Biochemist: What surface does the binder cover on our target, the aminomethyltransferase beta-barrel domain-containing protein from Micrococcales?

Structural biologist: A patch of strands and adjoining loops, mixing polar side chains, valines and exposed backbone. All structures and binding outcomes here are computed, not measured.

Biochemist: The target sequence is: MGTDTKTNTVTIGTAELLGVNVIVGDHARWCGPAPEGEVDVLAQVRAHGEQYRAKAWAQGEDLHVHLSESIRGVAPGQSVVLYDDTRVIGSATISSTDRIKRKRPCPQGRRPFRTSR

The starting 93-residue minibinder is: MIVKSFKEFKKELLKAIKNGKKSADFTIIKGKDDYIEISVHFNRDKNGNLEEKDGASALIEFYKNHNPTGLYPIFSNLPFKEILKELKKLLFQ

Co-folded model of the target and the binder:
């Protein structure tokens, strides 16, 4: 029994140029029970692409993937595939991407607000 | 690795399995800038043999004009015989 995932073609955008470290997917599919909480995974976007270390969690039918490094060539409409070593554990259709600044406080002249990306 | 027929694809895939590879990548040329990329991953038991029920997964990405088309079939954790059957149907029919 196979899993066949199809995605719509999307317009190429800013994420392709600058790289992203956050992927949100929809229509998540899991090869077993959806993980409880955050899991360490390898994430792959291209069939002949590298696998990248990431943290992932399920939120309903959505999948959140936070990559350990920024990667290019990622756009909405593509698929993200999650692995435990060689074993596929899930996949989703990419709905959005982001690049967030990690481990630096946002300077605030007057408190009270922190900005995260 | 470029493969031109199902017979060649199957032969190279079986060779990768025999050689203990974790995965194997293949390309099928369809035109000057049109092609299909295939990656097959193998799930092995402690003796190095493919798991009987879920021995392989395959990721397939179609390219047109040197760009991904958005068509990205995924066959996850199936018996190898079933993976081979699905790939033959999808790629070589």

How do they meet?

Structural biologist: The binder's first two strands form backbone hydrogen bonds with target H48. Its third lies across target R46, A47 and V81, and its fourth reaches V88. Each variant is built on and compared with the running best, which changes only when outscored.

Biochemist: What does Y72→N do in the binder's loop?

Structural biologist: It scores above the start and becomes the running best. Tyrosine rested against target V45, R46 and S79; asparagine hydrogen-bonds to the target's G77 backbone. The binder shifts, and its S39 gains a bond to target A47's backbone, so the benefit may come from reseating.

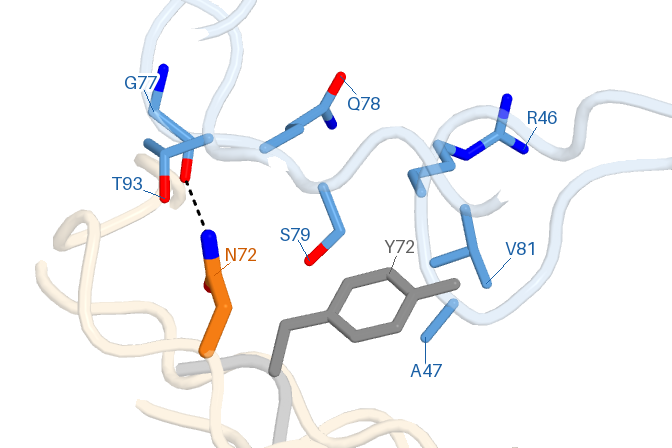
Y72→N near target R46, G77 and S79, with the old side chain gray, the new one orange and target residues blue. Here and below, any dashes link polar atoms that lie close in one sampled model; the discussion ignores those that don't recur across predictions.

Biochemist: And I38→P, Y63→F and N72→Y together?

Structural biologist: That scores far below the running best, with no reliable placement. Proline in strand two lacks a backbone NH, phenylalanine lacks the hydroxyl that bonded to target Q78, and tyrosine undoes the earlier replacement. Any of these could contribute.

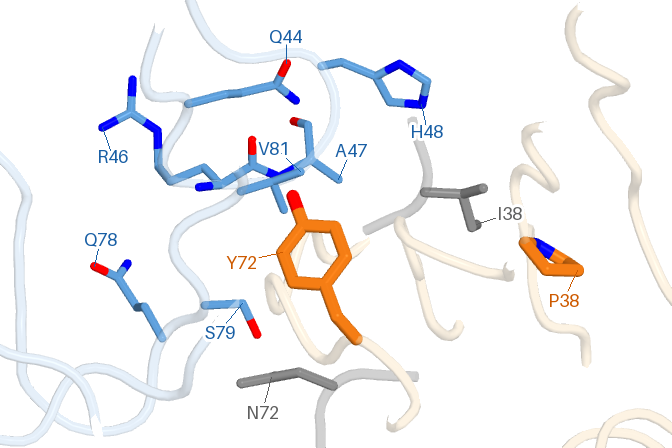
N72→Y and I38→P, with target A47, H48 and S79.

Biochemist: What about N72→P?

Structural biologist: It also scores far below. The bond to target G77 disappears, and proline only grazes that area. Its rigid ring may distort the loop.

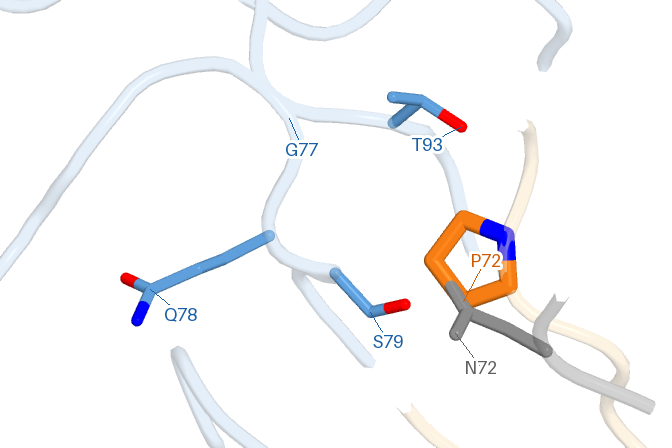
N72→P beside target G77, Q78, S79 and T93.

Biochemist: How do the strand replacements I38→F, S39→F and E61→Q fare?

Structural biologist: Far below the running best. Binder positions 26 and 38 lose their backbone bonds to target H48. F39 leans on target Q44 and A47 without serine's hydrogen bond, and Q61 keeps the bond to A47 but loses the one to S79. The added rings may disturb strand pairing, though no replacement is isolated.

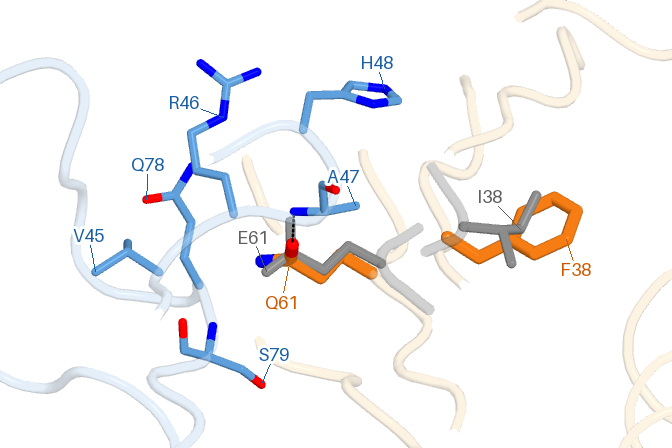
E61→Q and I38→F, with target R46, A47, H48 and S79.

Biochemist: Take N72→T.

Structural biologist: This scores below the running best. Threonine touches target S79 instead of bonding to G77, and binder E61 loses its packing against target A47. A branch so near the backbone may suit this loop poorly.

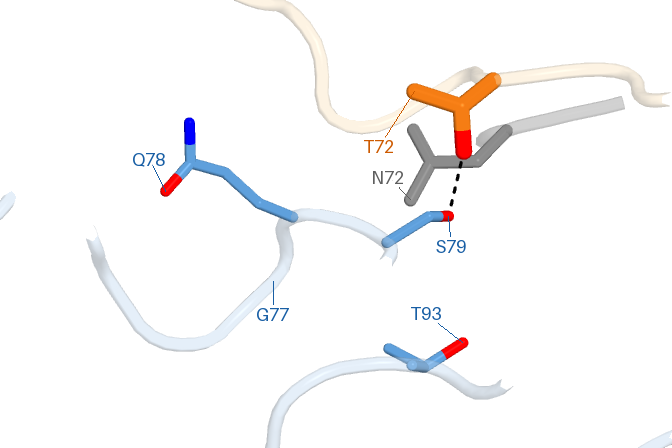
N72→T near target G77 and S79.

Biochemist: What happens with N77→A, on the binder's fourth strand?

Structural biologist: The variant scores far below. Asparagine hydrogen-bonded to the backbone of target V88, whereas alanine sits against target C31. A methyl group cannot supply that bond, which probably secures this edge of the interface.

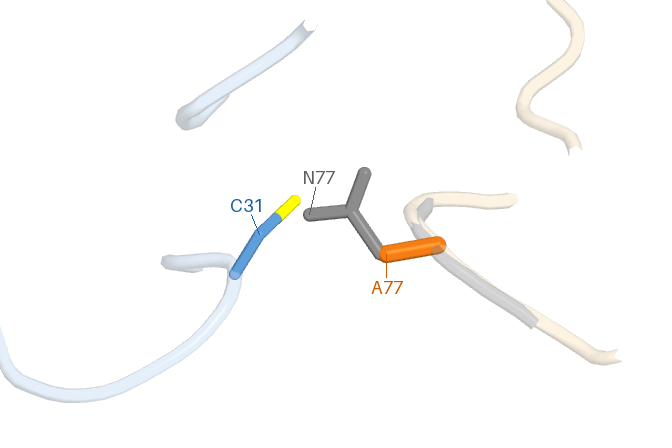
N77→A near target C31, with the old binder laid onto the new pose.

Biochemist: Suppose we combine E37→A, S39→V and E61→R.

Structural biologist: They score far below, and the docking becomes uncertain. Binder E37 lay against target H48, while S39 and E61 both bonded to target A47's backbone. Valine has no hydroxyl, and arginine brings positive charge toward target R46; both are plausible causes.

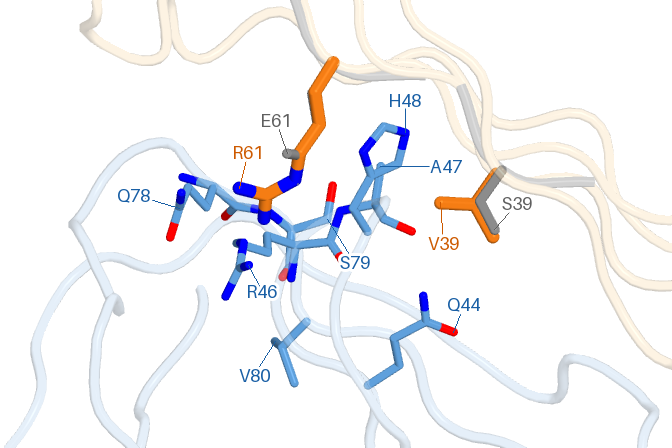
E61→R and S39→V near target R46 and A47, with the variant laid onto the earlier design's pose.

Biochemist: And N43→S, L59→N and N72→L?

Structural biologist: Again far below, without a trustworthy complex. The originals bonded to target T86, covered A47 and V81, and bonded to G77, respectively. A polar amide may be unwelcome on that hydrophobic patch, but the effects cannot be separated.

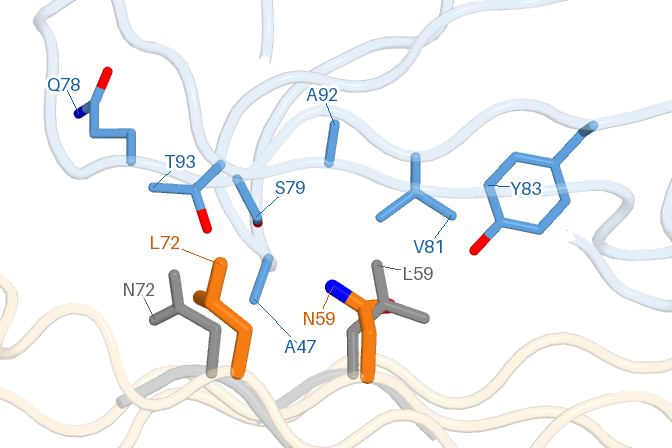
L59→N and N72→L, with target A47, S79 and V81.

Biochemist: What does the loop replacement P68→G give?

Structural biologist: It scores about level, so proline stays. Glycine gives up proline's snug contact with target G77 and Q78, and binder S39 and L59 leave target A47. Binder L71 settles against target V45, R46 and A47, perhaps compensating.

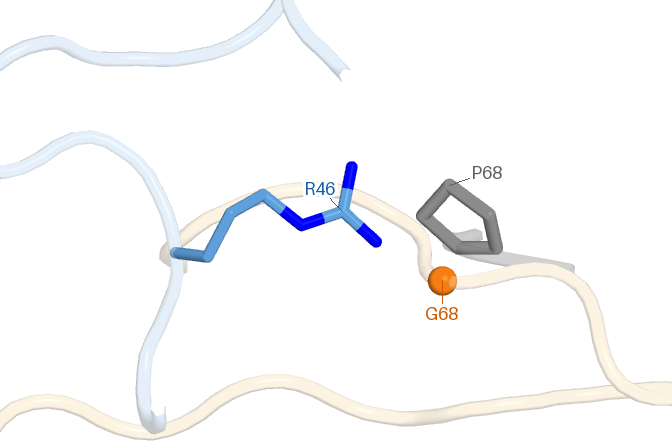
P68→G near target R46, with the old binder laid onto the new pose.

Biochemist: How about S39→E, L59→F and G70→V?

Structural biologist: Together they score far below the running best. E39 exchanges serine's bond to target A47 for bonds to Q44 and H48. F59 keeps target V81 but trades A47 for Q44 and R46, while position 70 still only skims the surface. Binder I38 loses its backbone bond to H48, suggesting that added bulk disrupts the pairing.

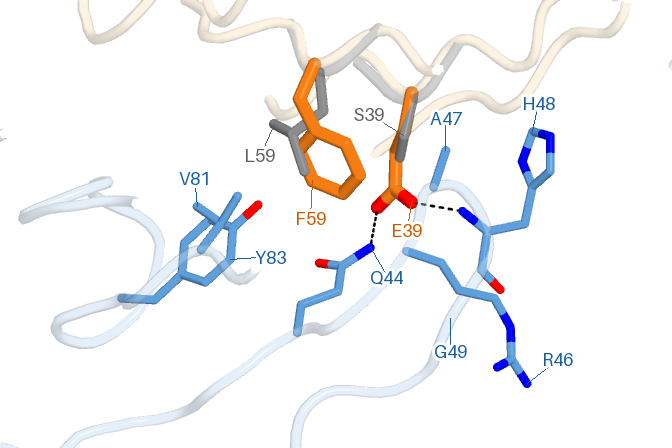
L59→F and S39→E, with target Q44, A47, H48 and V81.

Biochemist: What comes of N72→H?

Structural biologist: The score is roughly unchanged, and asparagine is kept. Histidine makes no lasting target contact, although binder L71 picks up target V45 and R46. The G77 bond therefore looks dispensable, and the loop's shape may matter more.

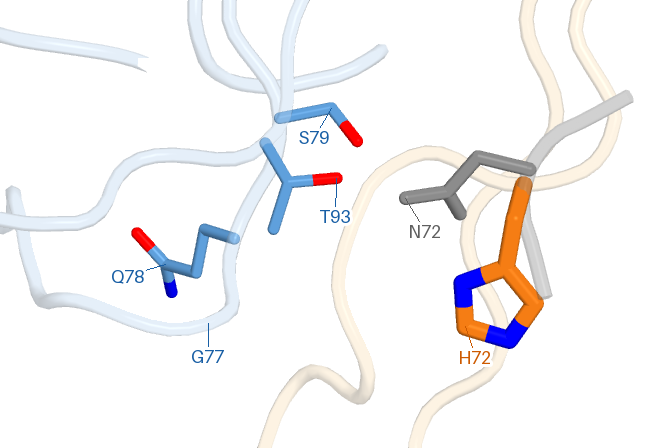
N72→H beside target G77, Q78, S79 and T93.

Biochemist: And E37→D, F42→K and L59→V?

Structural biologist: This scores above the running best and takes its place. The shorter D37 still meets target H48, and V59 still covers A47 and V81. K42, like phenylalanine, scarcely reaches target T86. Binder S39 gains a bond to target Q44, and binder R44 replaces N43 in bonding to T86, while binder D54's salt bridge to target R87 goes. Smaller side chains may seat the strands better, but no single replacement can take the credit.

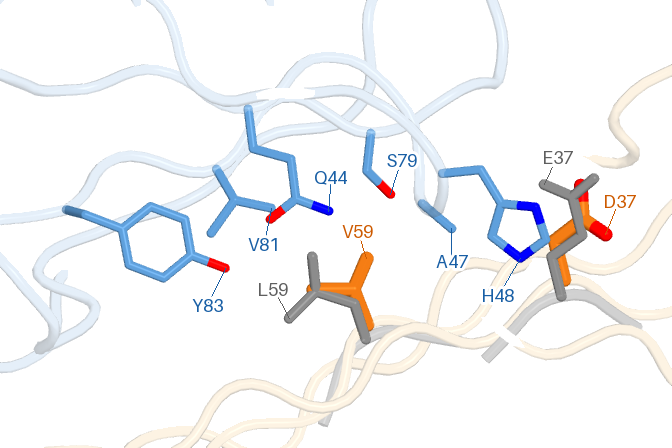
L59→V and E37→D, with target A47, H48 and V81.

Biochemist: From there, what does S39→H do?

Structural biologist: It scores far below the new running best, and no dependable pose emerges. Serine bonded to target Q44 and the A47 backbone. The site probably needs something small and polar, consistent with the variants carrying phenylalanine, valine or glutamate there.

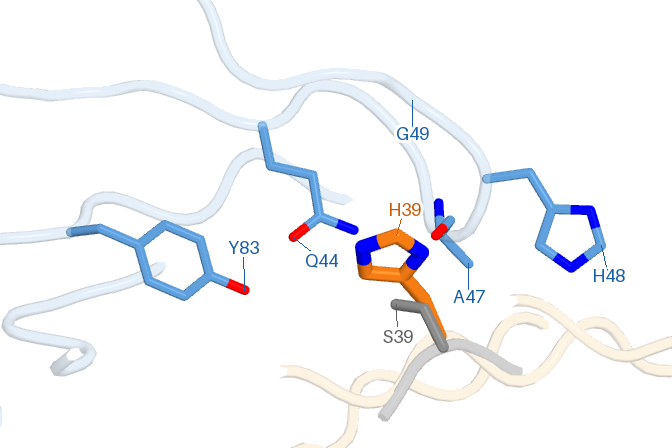
S39→H near target Q44 and A47, with the variant laid onto the earlier design's pose.

Biochemist: What about D25→S, R44→N and P68→E in the binder?

Structural biologist: That combination scores far below, leaving the placement unresolved. The originals contacted target H48, T86, and G77 with Q78, respectively. R44 bonded through its backbone, which asparagine retains, so these contacts don't identify a cause.

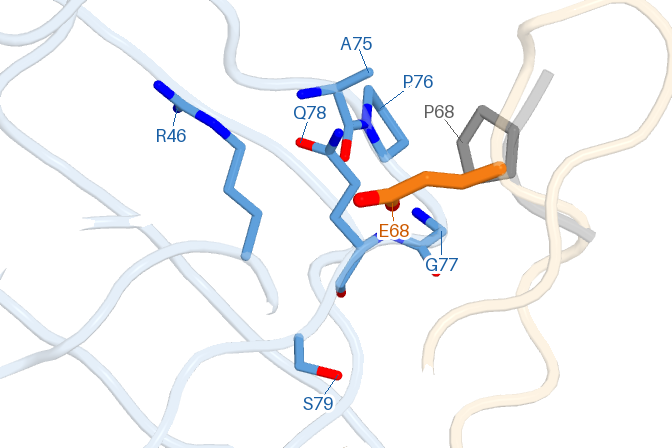
P68→E near target G77 and Q78, with the variant laid onto the earlier design's pose.

Biochemist: And E61→T?

Structural biologist: Far below as well, with no convincing docking. From strand three, glutamate lay against target R46, A47 and Q78, bonding to the A47 backbone and to S79's backbone and side chain. Threonine is probably too short to span that network, and it lacks the charge.

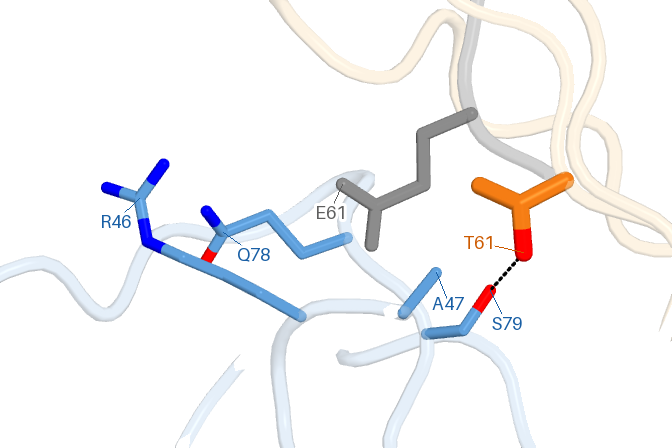
E61→T among target R46, A47, Q78 and S79.

Biochemist: How does G70→V fare alone?

Structural biologist: It scores far below, and the complex cannot be placed reliably. Glycine only brushed target G77 and T93, so lost contacts explain little. The loop may need a backbone shape that valine resists.

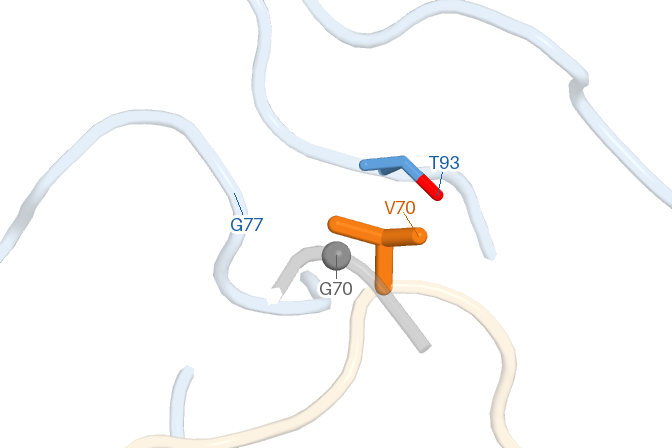
G70→V near target G77 and T93.

Biochemist: And P68→Y?

Structural biologist: This variant scores far below the running best, with an uncertain pose. Proline nestled against target G77 and Q78. Since glycine was tolerated on an earlier design, tyrosine's bulk is a likelier problem than losing proline.

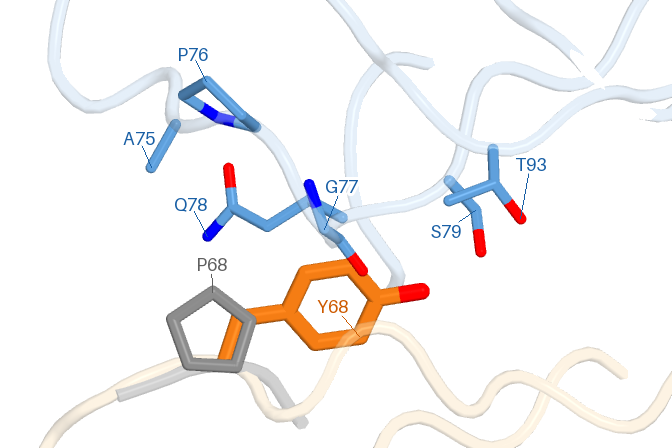
P68→Y near target P76, G77 and Q78, with the variant laid onto the earlier design's pose.

Biochemist: Which design is best overall?

Structural biologist: The one carrying Y72→N, E37→D, F42→K and L59→V. It scores far above the start, and its interface is confidently predicted.

Its sequence is: MIVKSFKEFKKELLKAIKNGKKSADFTIIKGKDDYIDISVHKNRDKNGNLEEKDGASAVIEFYKNHNPTGLNPIFSNLPFKEILKELKKLLFQ

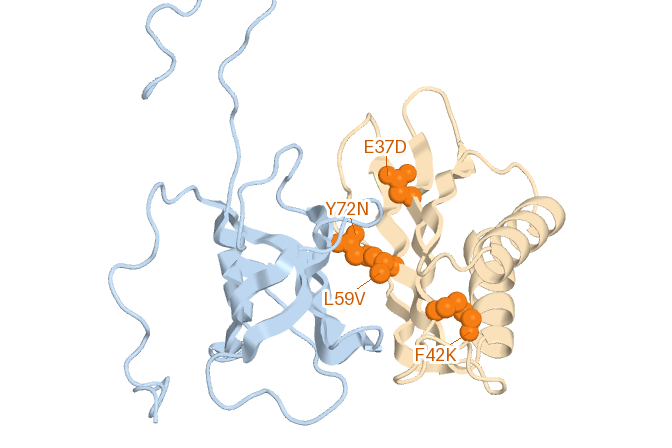
The whole final complex, with the target pale blue, the binder pale orange and side chains that differ from the start as orange spheres.

Biochemist: So what does this target want from a binder?

Structural biologist: The predictions favor hydrogen bonds to its exposed backbone. Binder F26 and I38 pair with target H48, and binder R44 with T86. Among the binder's side chains, the predictions favor a small serine at 39 for target Q44 and A47, a long, acidic glutamate at 61 for A47 and S79, and asparagine at 77 for V88. A modest hydrophobic residue at 59 covers target A47 and V81, while binder H41 and Y63 add polar contacts with target Q44 and Q78, respectively.

In the binder's loop, they favor proline or glycine at 68, glycine at 70, and asparagine or histidine at 72. They disfavor bulk at 39 or 68, threonine at 61, alanine at 77, valine at 70, and proline, threonine or tyrosine at 72.